Q: The target is a CoA-binding protein from a Gemmatimonadota bacterium.

Target sequence: MGEVHHIAVVGLSRNLEKPARRVPSYLAAKGYDVIPVNPNAERLLGRVSSPNLESVKGTIDLVLIFRPDADAGSLIEQAVHHPEKPAIWLQTGIRSVPEVDAARAEGRTVVQDLCIFRVHRALMD

Starting minibinder: QERTREEFQELLIEAVEQFRREGRNEDREEYLEEMAEKFLKKRKRFGISEEEVKQKFWLAMRLSLKPERKR

In silico complex, binder last:
Amino acid sequence: MGEVHHIAVVGLSRNLEKPARRVPSYLAAKGYDVIPVNPNAERLLGRVSSPNLESVKGTIDLVLIFRPDADAGSLIEQAVHHPEKPAIWLQTGIRSVPEVDAARAEGRTVVQDLCIFRVHRALMD
Amino acid sequence: QERTREEFQELLIEAVEQFRREGRNEDREEYLEEMAEKFLKKRKRFGISEEEVKQKFWLAMRLSLKPERKR
């Protein structure tokens, strides 16, 4: 598994007060290539938003998911079948998703129930 | 419960930070397995599998692999 640079963020929010907006904004400010995936927005973080993960072209190192447990399973499956074979990160509160075990069996690195912002801050400060 | 899960996250983040400060090379899978095993040895009360911890350490370290050197 190489470096993480290209991060597709599923469920990136328009709402400046939500973690689903603030965390991706932090990552973009730190130089990551944050690729917004939100079918209900045309543009996010100065970028064209993709309607779904399948339509994201180019390199994806990591899929970062801010969707509830009920939606997360299909998103994990989409990431597993994505040609770029990205690692998968489920944000805080998203856990015990049955598809996590299946994704790991397919060789994907999967993190669940952990805040990428807190981890990144600890690593860089 | 929620408090227990938050406590686990805080301890894991502290462990990641400690490993970074120690300057360990993170590209060796054996090292990551050793760290996960040691982390869990004293923290079995959380009921988290060794695989779960290894995945967290592995991906967390990939976020920090390249503090670029200018040029």

A: All structures and binding changes here are computed predictions, not measurements.

Q: Does the binder's glutamate 52 to arginine variant retain less affinity than the starting design?

A: Yes, far less is predicted. Glu52 forms a salt bridge with target Arg104 and a hydrogen bond with target Gln112. With arginine, no reliable binding arrangement emerges, plausibly because attraction becomes repulsion.

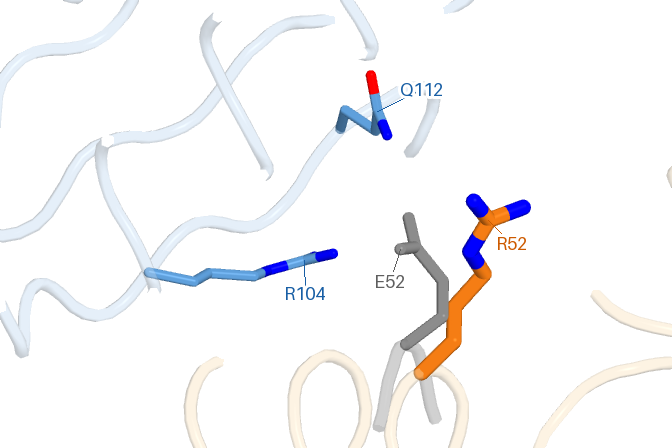
Glutamate 52 to arginine beside target Arg104 and Gln112, with the old side chain gray, the new orange and target residues blue. Here and below, any dashes link polar atoms that lie close in one sampled model; the description keeps to bonds found in a majority of the models.

Q: Rate this combination: valine 16 to tryptophan, arginine 20 to valine, glutamine 55 to leucine and leucine 63 to tyrosine.

A: Very harmful, by prediction. The original residues all touch the target, including its Leu123, Val110 and Trp89. The variant cannot be placed confidently; crowding or lost hydrogen bonds could be responsible.

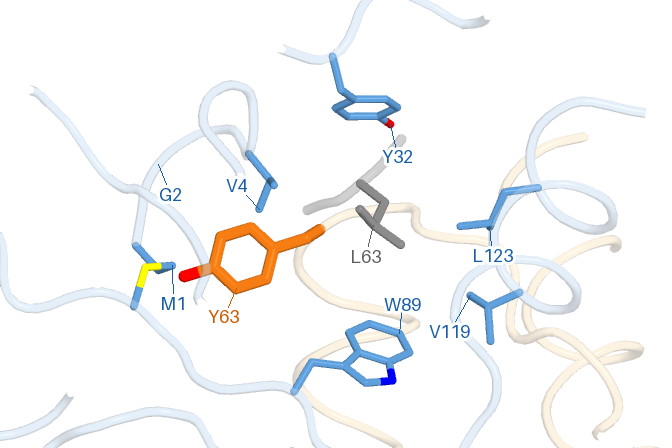
Leucine 63 to tyrosine, laid onto the earlier pose near target Val4, Tyr32 and Trp89.

Q: Is binding stronger or weaker with isoleucine 13 to valine, glutamate 52 to aspartate, lysine 66 to phenylalanine and proline 67 to alanine?

A: Stronger, as modelled, making this the incumbent. Where lysine only grazes target Glu3, Phe66 lies against the target's Glu3, His5, Gly31 and Tyr32. Ala67 reaches target His120, Val13 trades target Arg118 for Val119 and Ala122, and Asp52 keeps the salt bridge. Broader packing may help, though no mutation is isolated.

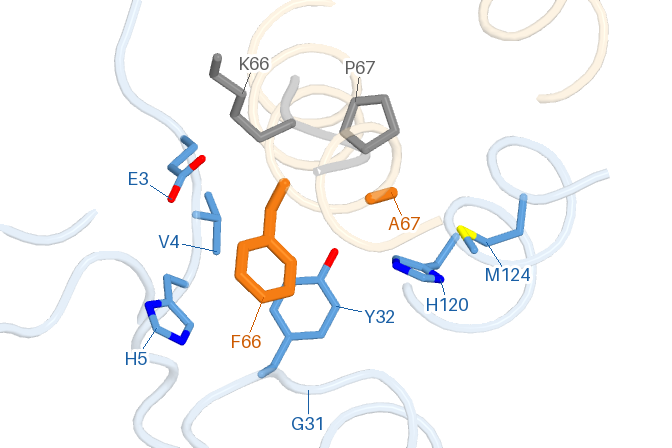
Lysine 66 to phenylalanine and proline 67 to alanine near target Glu3, Tyr32 and His120.

Q: Do glutamate 17 to lysine, glutamate 51 to glycine and glutamine 55 to serine strengthen the binder's hold?

A: Yes, predicted binding strengthens, and all three carry forward. Unlike the glutamate, Lys17 hydrogen-bonds to the target backbone at Ala122 and Asp125. Ser55 and the Gly51 backbone gain hydrogen bonds to target Arg104. Together these may outweigh packing lost at target Leu114.

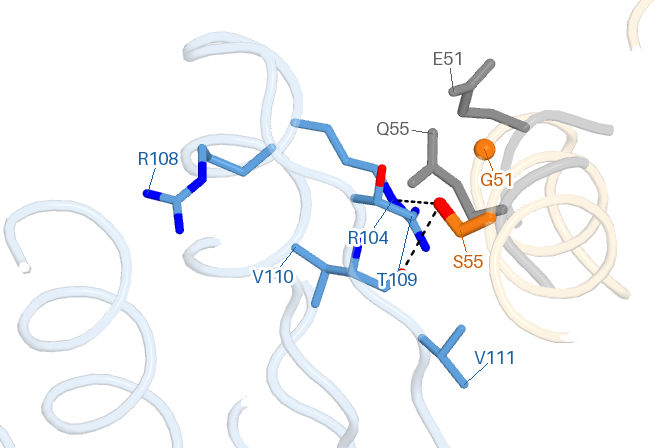
Glutamine 55 to serine and glutamate 51 to glycine near target Arg104 and Val110.

Q: Does a variant with arginine 62 to lysine, phenylalanine 66 to valine and lysine 70 to tyrosine retain less affinity than the incumbent?

A: Yes, computed affinity falls. Lys62 lacks arginine's hydrogen bond to the target's Gly2 backbone, and Val66 only skims the patch phenylalanine covers. Tyr70 picks up target His5, Gly31 and Tyr32, apparently without compensating.

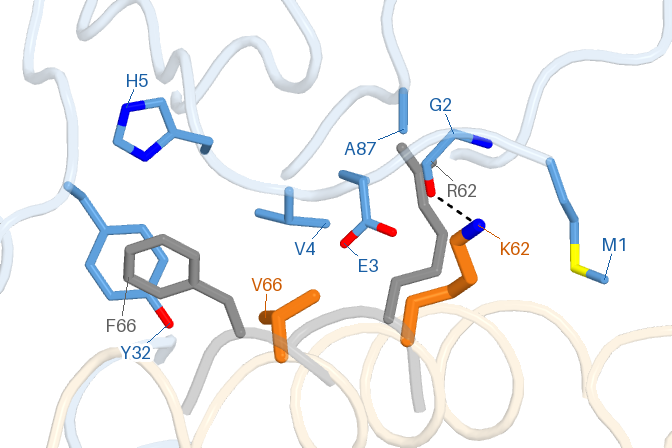
Arginine 62 to lysine and phenylalanine 66 to valine near target Gly2, Glu3 and Tyr32.

Q: How do you rate serine 49 to tryptophan, glycine 51 to glutamate, alanine 67 to threonine and arginine 71 to isoleucine?

A: Most likely very harmful, the prediction says. Trp49 finds no lasting contact, Ile71 gives up target Met124, and binder positions 51 and 55 lose their hydrogen bonds to target Arg104. Thr67's new bonds to target Tyr32 and His120 seem insufficient compensation.

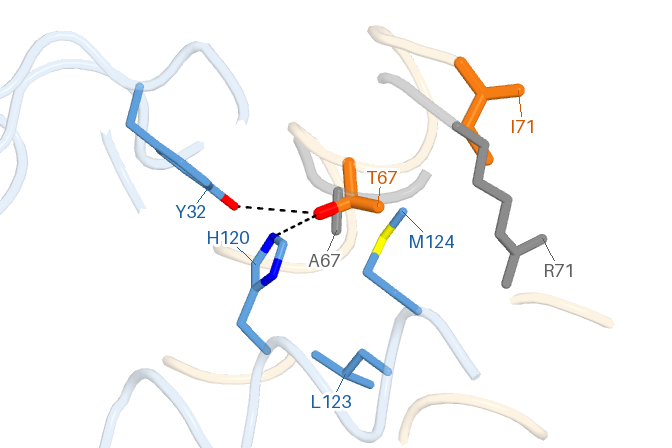
Alanine 67 to threonine and arginine 71 to isoleucine near target Tyr32, His120 and Met124.

Q: Is the tryptophan 58 to isoleucine variant a stronger or weaker binder?

A: Stronger in the model, so it becomes the incumbent. Tryptophan rests on target Met1, whereas isoleucine meets target Thr109. A compact, branched side chain may fit better, even though binder Glu6 loses its salt bridge to target Arg118.

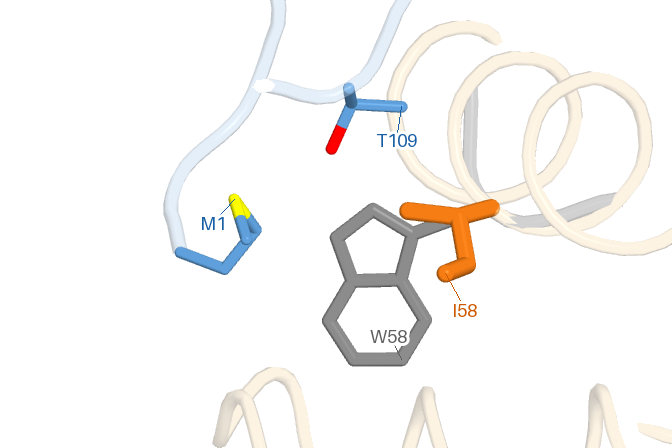
Tryptophan 58 to isoleucine near target Met1 and Thr109.

Q: Do glutamine 9 to asparagine, alanine 60 to glycine and phenylalanine 66 to isoleucine tighten binding?

A: No, predicted binding weakens. Asn9 gains a hydrogen bond to the target's Asp113 backbone, but Ile66, like valine, surrenders most of the ring's packing. Binder Val13 and Val16 also leave target Leu123, and Gly60 may loosen its helix.

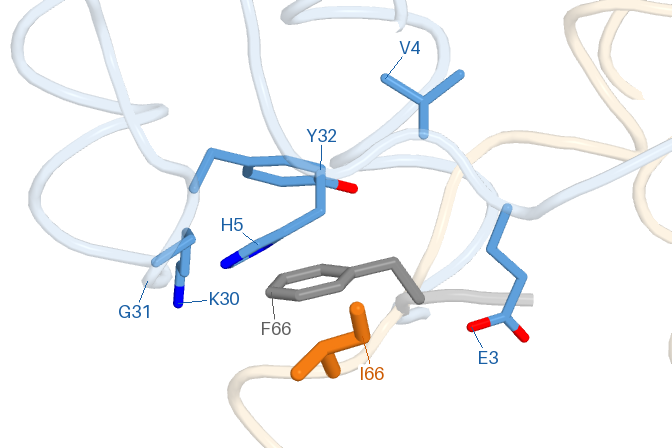
Phenylalanine 66 to isoleucine near target Glu3, His5 and Tyr32.

Q: Does lysine 56 to histidine leave less affinity?

A: Yes, less is expected. Histidine keeps lysine's contacts with target Val111, Gln112 and Leu114, so these don't explain the drop. Elsewhere, Gly51 loses its bond to target Arg104 and Ser64 leaves target Leu123, which may contribute.

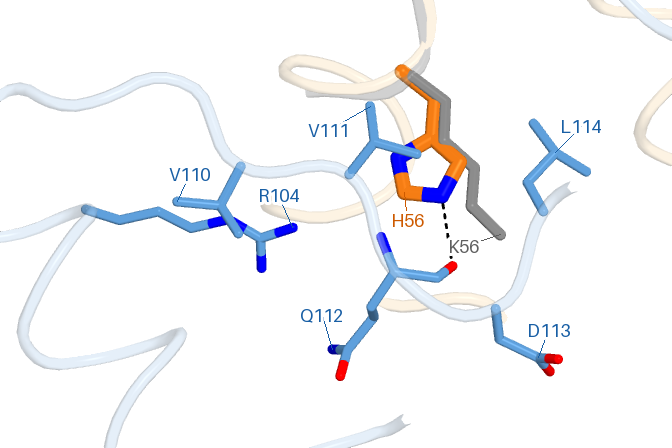
Lysine 56 to histidine near target Val111, Gln112 and Leu114.

Q: Rate leucine 59 to phenylalanine.

A: Beneficial, by prediction, and it carries forward. From the third helix, leucine sits against the target's Leu62, Ala87, Trp89, Thr109 and Val111. Phenylalanine keeps them all and adds target Met1, probably filling this largely hydrophobic site more completely.

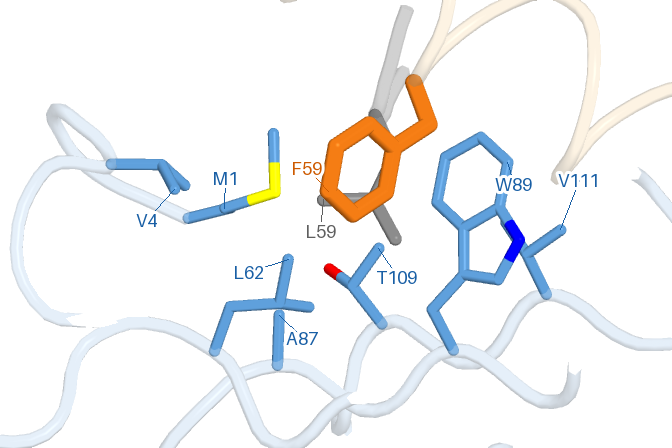
Leucine 59 to phenylalanine near target Met1, Leu62, Trp89 and Val111.

Q: Does serine 64 to phenylalanine make a stronger or weaker binder?

A: Much weaker, as computed. Serine fits against target Leu123, while the variant has no dependable pose. There is probably too little room for a ring.

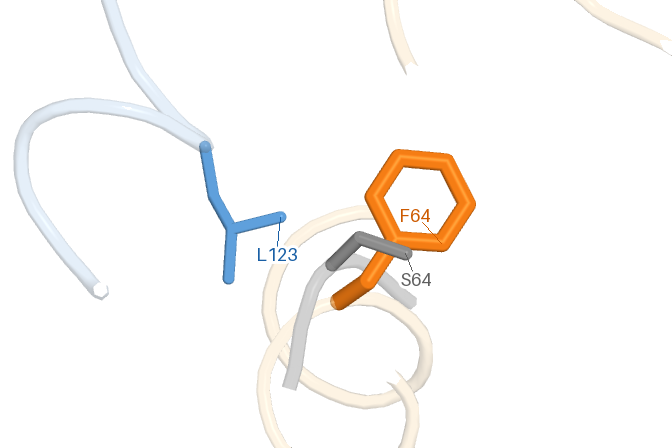
Serine 64 to phenylalanine near target Leu123.

Q: Do asparagine 25 to arginine, glutamate 26 to proline and glutamate 68 to tryptophan strengthen the hold?

A: No, modelled binding gets far weaker. Neither the two loop positions nor helical position 68 steadily touches the target, before or after. Binder Lys56, Phe66 and Lys70 lose contacts, suggesting an indirect effect, but the size of the drop is unexplained.

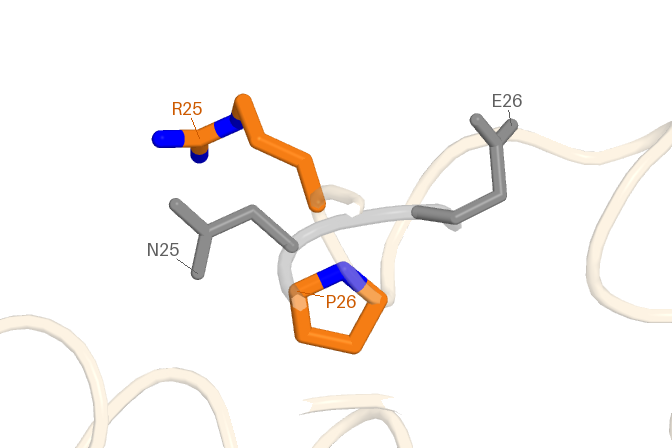
Glutamate 26 to proline and asparagine 25 to arginine, with no target residue close enough to draw.

Q: Does the glutamine 9 to methionine variant retain less affinity?

A: No, about the same is predicted, and the incumbent stays. On the first helix, methionine settles against target Arg118, which glutamine merely brushes, without evident benefit.

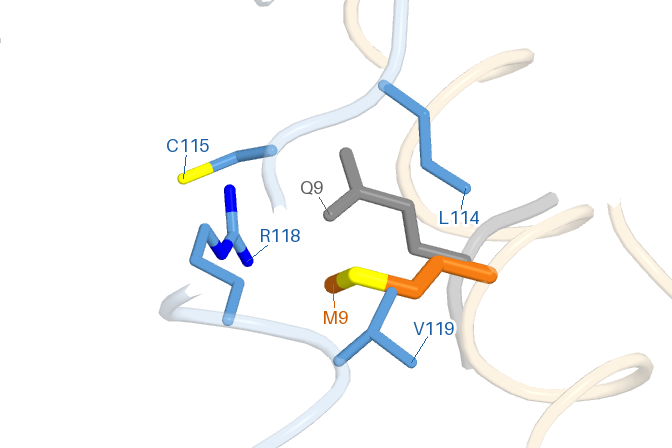
Glutamine 9 to methionine near target Arg118 and Val119.

Q: Rate glutamate 2 to histidine, glutamine 9 to lysine, aspartate 52 to lysine and leucine 63 to glutamine.

A: Very harmful in the model, with no trustworthy pose. Asp52 pairs with target Arg95 and Arg104, so lysine probably repels them. Leu63 lies against target His120 and Leu123, where polar glutamine may fit poorly. The mutations' effects cannot be separated.

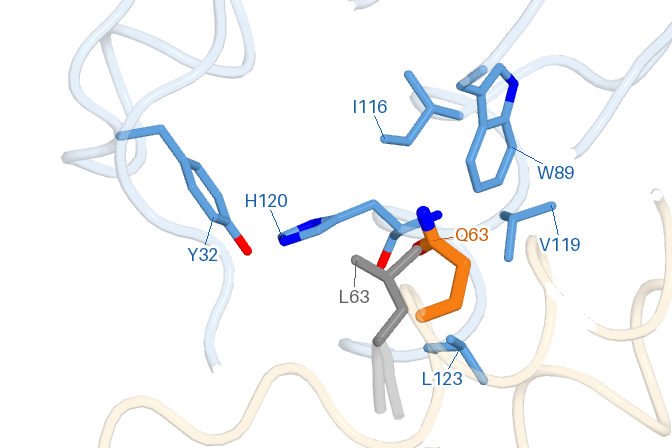
Leucine 63 to glutamine, laid onto the earlier pose near target His120 and Leu123.

Q: Is the alanine 36 to glycine variant stronger or weaker than the incumbent?

A: Weaker, by prediction. Neither residue has a stable target contact to explain this. Glycine's flexibility may destabilize the binder's second helix.

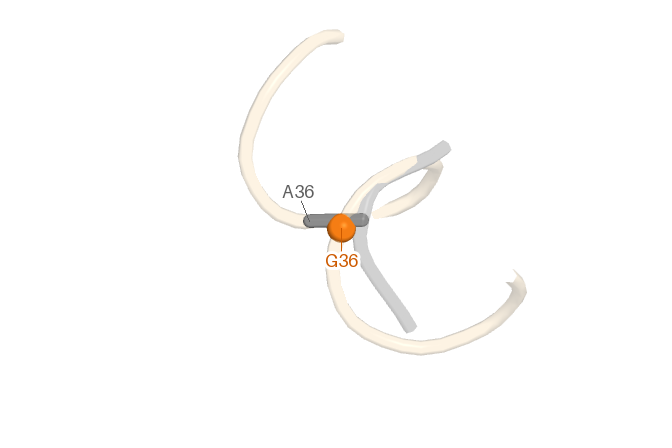
Alanine 36 to glycine, with no target residue close enough to draw.

Q: Does glutamate 2 to glutamine strengthen binding?

A: No, computed binding stays roughly level, and the mutation is not kept. Near the binder's amino terminus, neither side chain engages the target steadily.

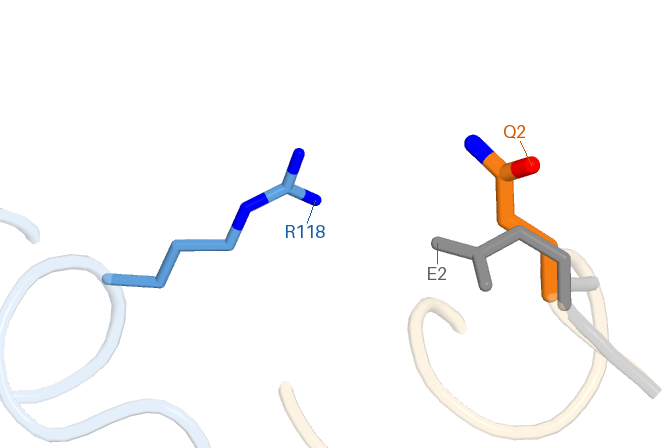
Glutamate 2 to glutamine, shown with target Arg118.

Q: Does glutamate 6 to tryptophan cost affinity?

A: No, predicted affinity is about the same, so the incumbent stands. A salt bridge with target Arg118 gives way to a glancing touch, suggesting that this pairing is dispensable.

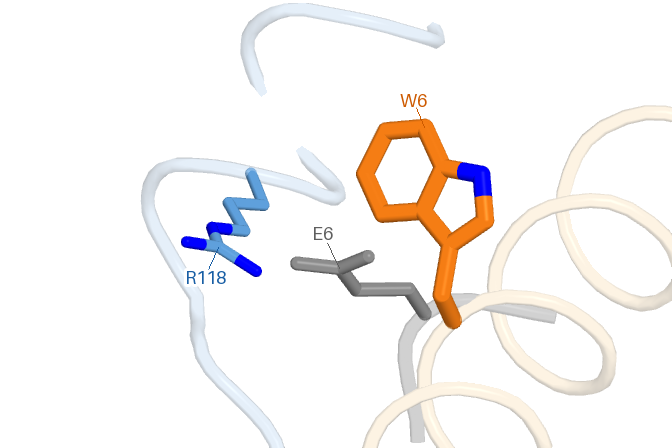
Glutamate 6 to tryptophan near target Arg118.

Q: How do you rate glutamate 33 to arginine, arginine 43 to tyrosine and arginine 69 to lysine?

A: Most likely neutral, as modelled, and none is kept. Positions 33 and 43 lie outside the interface, and Lys69 preserves arginine's salt bridge with target Glu3.

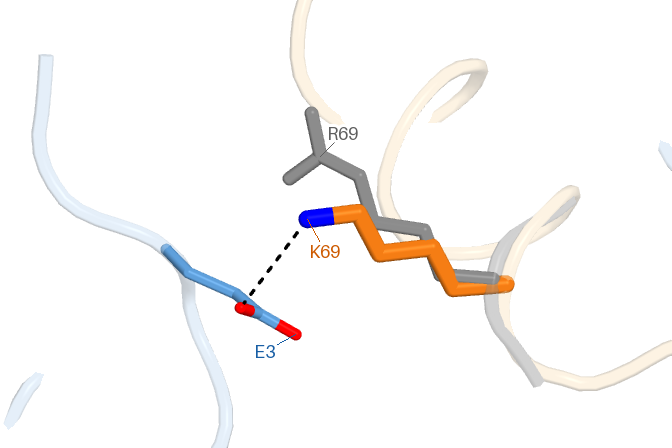
Arginine 69 to lysine near target Glu3.

Q: Which design is best overall?

A: The incumbent carrying Val13, Lys17, Gly51, Asp52, Ser55, Ile58, Phe59, Phe66 and Ala67. It is predicted to bind far better than the start, with a confidently modelled interface.

Final sequence: QERTREEFQELLVEAVKQFRREGRNEDREEYLEEMAEKFLKKRKRFGISEGDVKSKFIFAMRLSLFAERKR

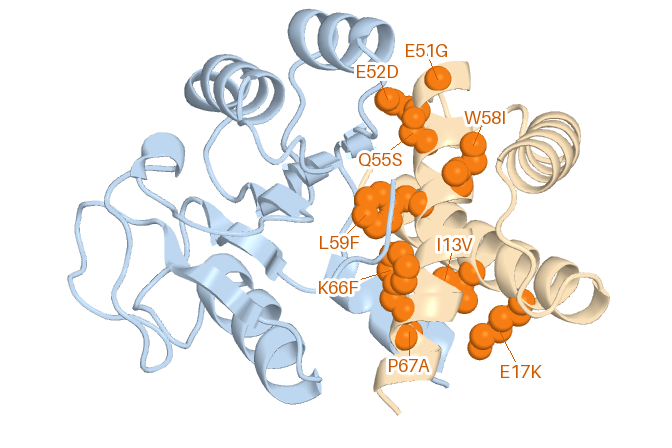
The final complex, with the target pale blue, the binder pale orange and side chains that differ from the start as orange spheres.

Q: What does this target want from a binder?

A: The predictions favor an interface carried mainly by the binder's third helix. Single mutations support aromatic Phe59 in the hydrophobic site around target Trp89, isoleucine over tryptophan at 58, lysine over histidine at 56, and a small residue at 64. Position 52 appears to need an acid facing target Arg95 and Arg104.

Combined mutations give less direct support to Phe66 against the target's amino-terminal loop, nonpolar Leu63 and Ala67 by target His120, and small Gly51 and Ser55 near target Arg104. From the first helix, Val13, Val16 and Lys17 cover target Ala122 and Leu123. Either arginine or lysine at 69 pairs with target Glu3.

The predictions disfavor positive charge at 52, bulk at 64, glycine at 36 and, less certainly, branched aliphatic replacements at 66. They also call for care outside the interface, where mutations can still lower modelled binding sharply.